The target is a methyl-accepting chemotaxis protein from Lacticaseibacillus.

Target sequence: MTMNKNQQKMAQYGYTINNVMSRTDELQDELNPLFIQLREAIDNNKVDDFKKDDYEDIRSKFAAGTAEYAEMLKKFESAQVPARFIGNHKLLTKAFASFVEGCQQMTDSLGDDKQIDVDSFNAAEKQQDEASEKVSKFLNKIQVLV

Starting binder sequence: MSKEEEEKKLAEEAIEAVKNNDEEKFQEIFKKVANNPGLFETLIEYLIPYFAEFLLESRGKRIGFSSKKKR

Every structure here, and every effect of a substitution, is computed rather than measured.

What is the expected effect on binding of F to W at position 54, in the binder's third helix?

Result: It is expected to diminish binding greatly. W54 keeps the contacts with target N18 and M21 and adds I17, but binder F51 loses target M10, Y13 and I17. The larger ring probably displaces its neighbor. The starting design remains the template, the best design so far.

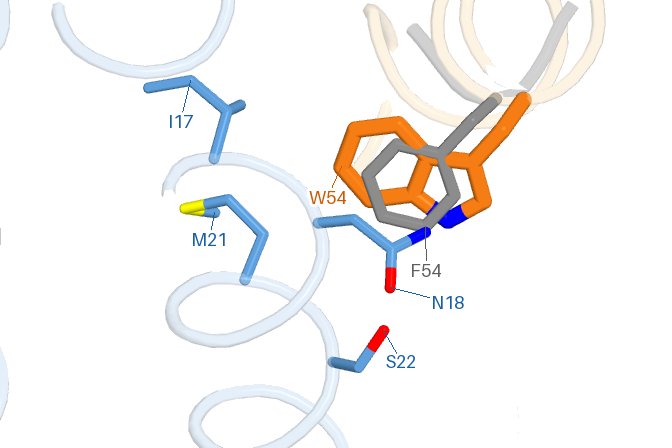
F to W at position 54 beside target I17, N18 and M21, with the old side chain gray, the new one orange and target residues blue. Only one of the repeated predictions is pictured each time, with dashes for its possible hydrogen bonds; some don't hold up in repeat predictions, and the text doesn't count them.

Where does a variant with F to W at position 26 (helix 2) and A to L at position 52 (helix 3) stand relative to the template?

Result: Behind it, in predicted binding. W26 adds target A11 and Q12 to its Y15 contact, and L52 still touches target V146, but binder F51 loses target M10 and Y13. Neither substitution can be blamed individually.

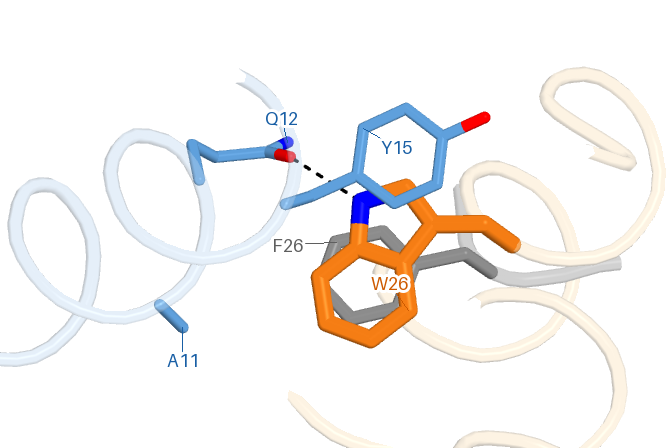
F to W at position 26, with target A11, Q12 and Y15.

Does A to K at position 52 make the binder stick better?

Result: Yes, predicted binding improves, and K52 joins the template. Alanine only touches target V146, whereas lysine reaches the backbone of both Q143 and V146. Its amine probably suits the exposed carbonyls where the target helix ends.

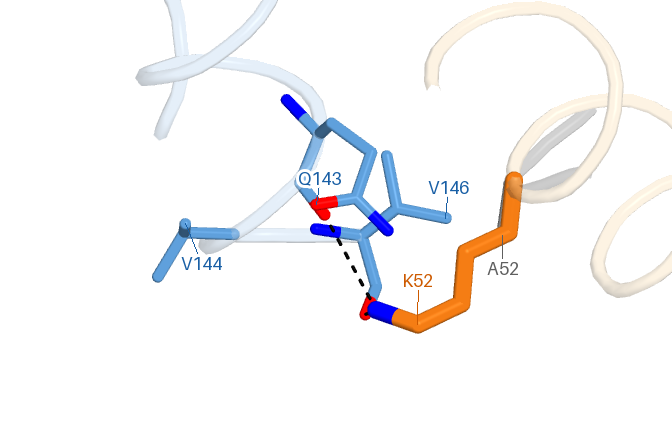
A to K at position 52, with target Q143, V144 and V146.

Does F to W at position 65, in the binder's tail loop, gain or lose affinity?

Result: It gains predicted affinity and is carried forward. Both rings sit among target L31, F35, F62, Y69, C103 and M106. Tryptophan also rests against target Q128 and hydrogen-bonds to Y69, suggesting a greasy pocket with spare room and a partner for the ring NH.

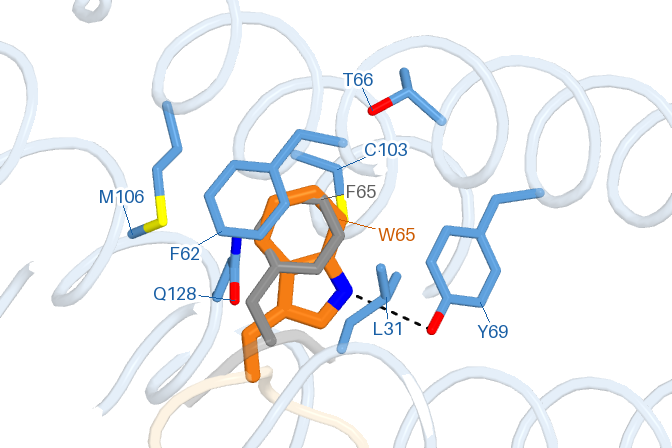
F to W at position 65, with target L31, F62, Y69, M106 and Q128.

Is the variant with F to E at position 51, in helix 3, a stronger binder, a weaker one or unchanged?

Result: A much weaker binder, by prediction. F51 covers target M10, Y13, G14, I17 and V146, while with glutamate the binder cannot be placed reliably. A charge is probably costly on this largely nonpolar patch.

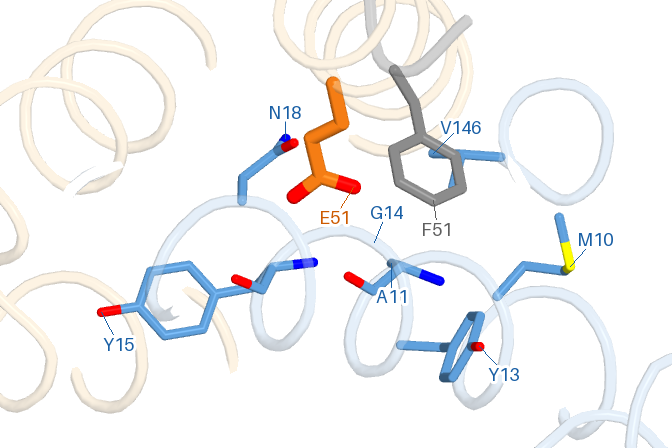
F to E at position 51, with target M10, Y13, G14 and V146.

How is S to P at position 66, in the tail loop, expected to affect binding?

Result: It is expected to diminish it. Proline keeps target F35 and E125 but gives up serine's hydrogen bond to D129. Binder S67 also loses its backbone bonds to target Q28 and N32, so the rigid ring may distort the loop.

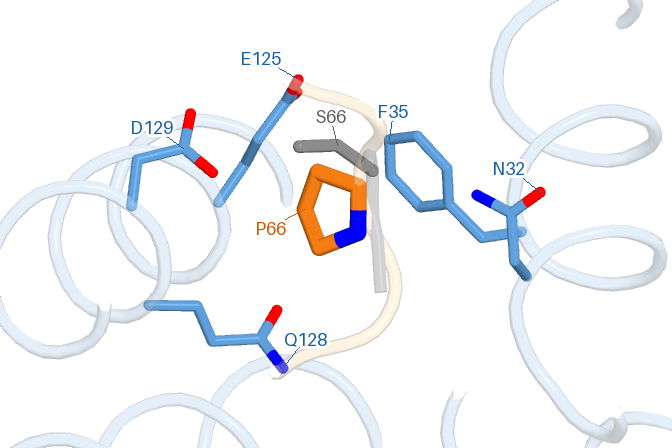
S to P at position 66, with target F35, E125 and D129.

Where does N to G at position 21, between the binder's first two helices, stand against the template?

Result: About level in predicted binding, so the template stays. Hydrogen bonds to target N19 and S22 disappear, while the backbone bond to Y15 survives. The lost bonds apparently contribute little.

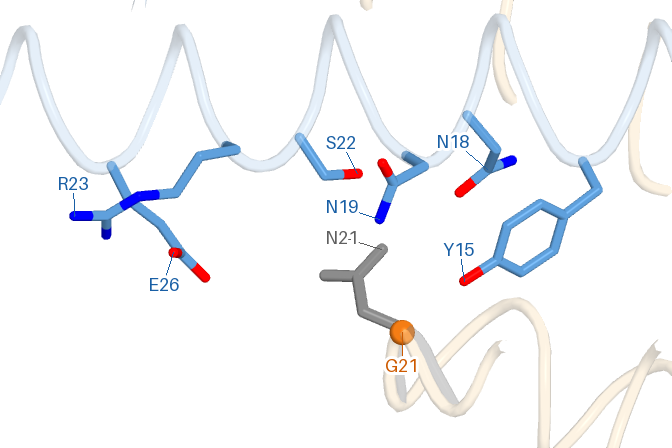
N to G at position 21, with target Y15, N19 and S22.

Do F to L at position 40, in helix 3, and S to A at position 66 together improve binding?

Result: Yes, by prediction, and both enter the template. L40 trades target M3 for N4 while keeping Q7 and Q8, and A66 drops the bond to target D129. Binder A34 and I44 now reach target Q8 and M10, respectively. This variant alone cannot apportion the credit.

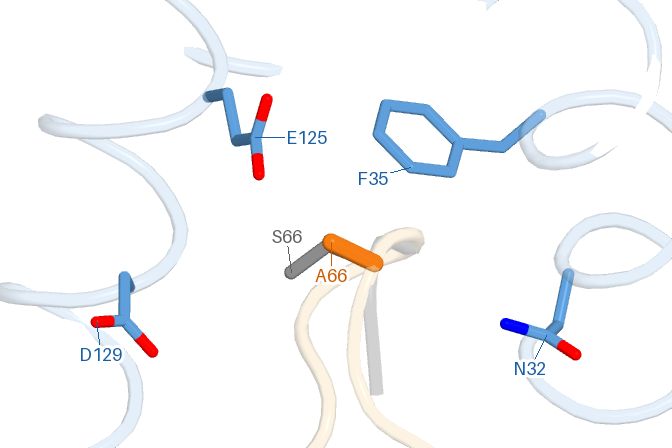
S to A at position 66, with target F35, E125 and D129.

Is affinity gained or lost with I to L at position 63, in the tail loop?

Result: Neither; predicted affinity is about the same, and I63 stays. Both isomers nestle against target T24, F96, F99, S132 and V135, and leucine adds M21. This mostly hydrophobic site seems to accept either shape.

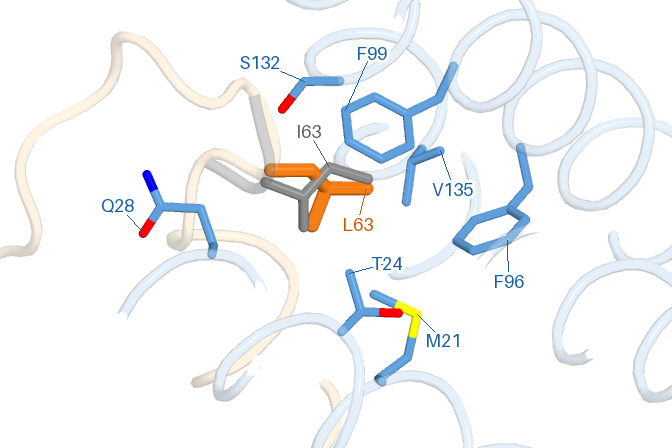
I to L at position 63, with target M21, F96, F99 and V135.

Stronger, weaker or unchanged: where does L to Q at position 55, in helix 3, belong?

Result: Far weaker, as modelled. Leucine lies against target I142 and Q143, but glutamine keeps only Q143. A polar amide is probably a poor partner for the isoleucine.

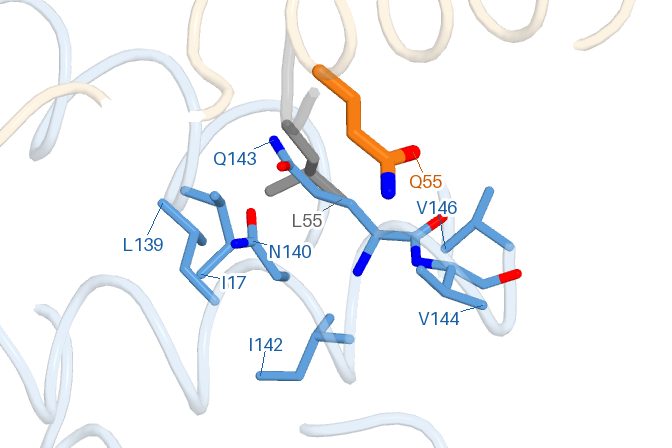
L to Q at position 55, with target I142 and Q143.

What effect is expected from L to I at position 43, in helix 3?

Result: Binding is expected to diminish sharply. Leucine only grazes target A11 and isoleucine makes no lasting contact, so direct contacts explain little. Binder A34, I44 and L47 each lose a target contact, hinting that branching near the backbone disturbs the binder's own packing.

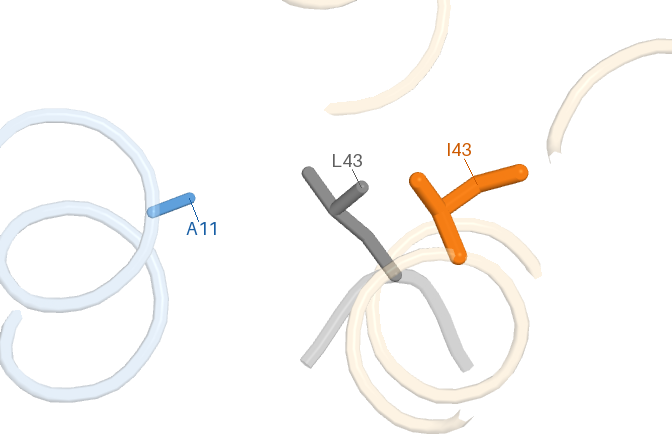
L to I at position 43, with target A11.

How does F to Q at position 54 compare with the template?

Result: It falls behind in predicted binding. The ring spans target N18, M21 and S22, while glutamine just brushes N18. Since tryptophan also fares poorly, the site seems to suit a nonpolar group of phenylalanine's size.

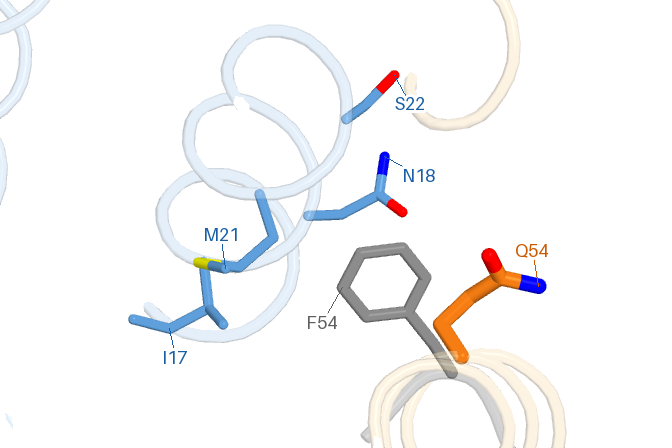
F to Q at position 54, with target N18, M21 and S22.

Does the binder stick better with Y to I at position 50 and F to I at position 54, both in helix 3?

Result: No, predicted binding is far worse. I50 loses tyrosine's hydrogen bond and most of its contact with target N18, and I54 no longer reaches target S22. Either lost ring, or both, could be responsible.

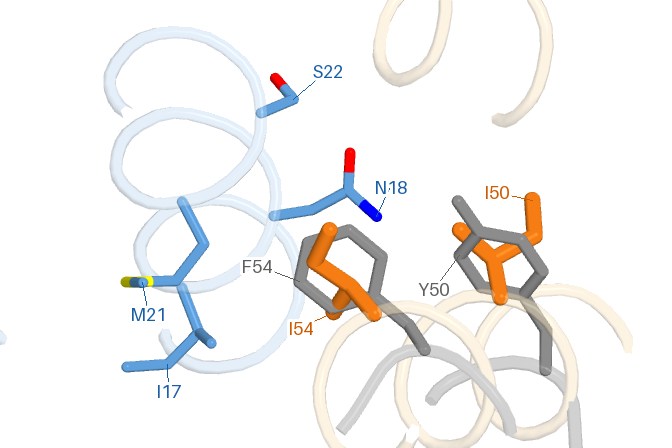
Y to I at position 50 and F to I at position 54, with target N18, M21 and S22.

Does A back to S at position 66 gain or lose affinity?

Result: Neither; predicted affinity hardly moves, and A66 stays. The hydrogen bond to target D129 returns without evident benefit. The earlier paired gain therefore probably comes from L40, and proline's cost from its shape.

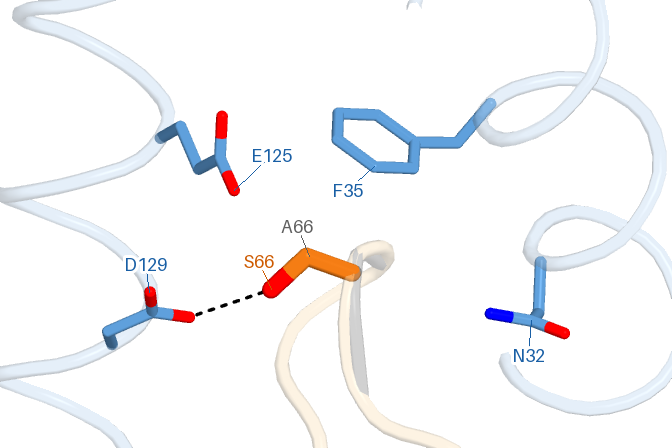
A to S at position 66, with target F35, E125 and D129.

Does E to W at position 23, in helix 2, give a stronger binder, a weaker one or no change?

Result: A much weaker predicted binder. Both residues lie against target Y15 and bond to it through the backbone, so local contacts offer no explanation. Farther away, binder A34, I44 and Y50 lose contacts, perhaps because the bulky ring shifts the helices.

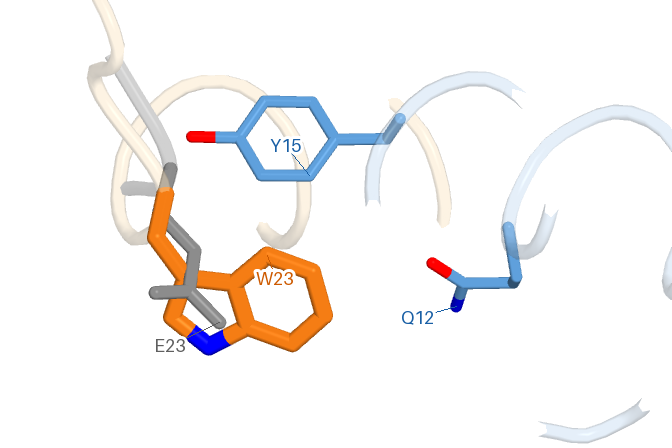
E to W at position 23, with target Q12 and Y15.

What should F to Y at position 30, in helix 2, do to binding?

Result: It is expected to have little effect, and F30 stays. Either ring covers target Q8, A11 and Q12, and the added hydroxyl forms no hydrogen bond to the target.

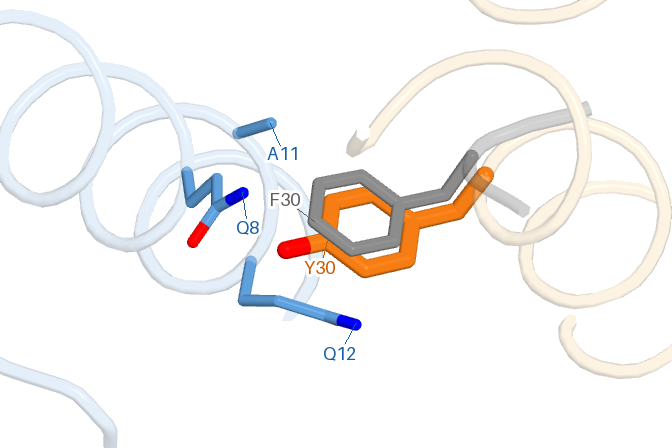
F to Y at position 30, with target Q8, A11 and Q12.

Where does Y to L at position 50 stand relative to the template?

Result: Far behind in predicted binding. Tyrosine leans on target N18 and hydrogen-bonds to it, whereas leucine makes no stable contact. Ring and hydroxyl go together, so either may matter. Losing them could also explain the variant with isoleucines at 50 and 54.

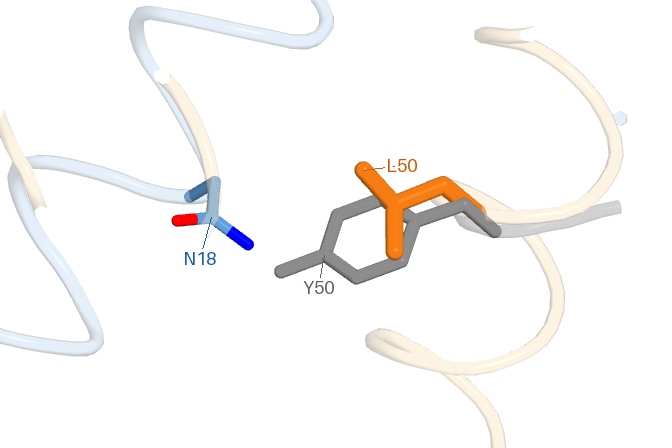
Y to L at position 50, with target N18.

Does L to F at position 55 improve binding?

Result: No, predicted binding becomes much worse. The ring adds target I17 and V146 to I142 and Q143, but binder Y50 loses packing against target N18, and F51 against M10. Given the glutamine result, this site seems to need both leucine's size and its nonpolar character.

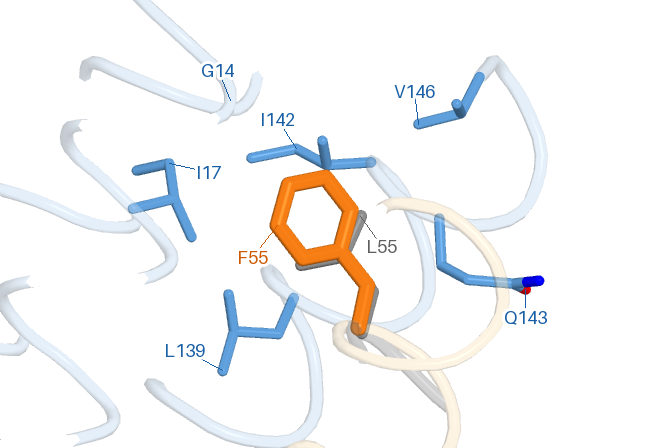
L to F at position 55, with target I17, I142, Q143 and V146.

The best design overall carries L40, K52, W65 and A66, and is predicted to bind far better than the start, with a confidently modelled interface.

Final sequence: MSKEEEEKKLAEEAIEAVKNNDEEKFQEIFKKVANNPGLLETLIEYLIPYFKEFLLESRGKRIGWASKKKR

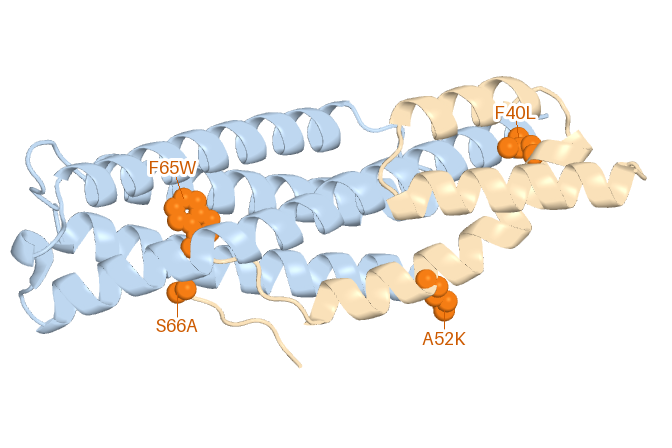
The final complex, with the target pale blue, the binder pale orange and side chains that differ from the start as orange spheres.

The predictions favor a closely fitted face on the binder's third helix: F51 on the nonpolar patch around target G14 and I17, Y50 bonding to target N18, F54 against target M21, and L55 against target I142. They also favor leucine at 40 and 43, and lysine at 52 to reach the target's backbone.

In the tail loop, they favor tryptophan at 65, filling the pocket and bonding to target Y69, with isoleucine or leucine at 63 and alanine or serine at 66. Position 30 accepts phenylalanine or tyrosine, and the side chain at 21 appears dispensable.

They disfavor charged or polar replacements at 51, 54 and 55, aliphatic ones at 50, larger rings at 54 and 55, tryptophan at 23, isoleucine at 43 and proline at 66. Extra contacts at one position are a poor guide when its neighbors lose theirs.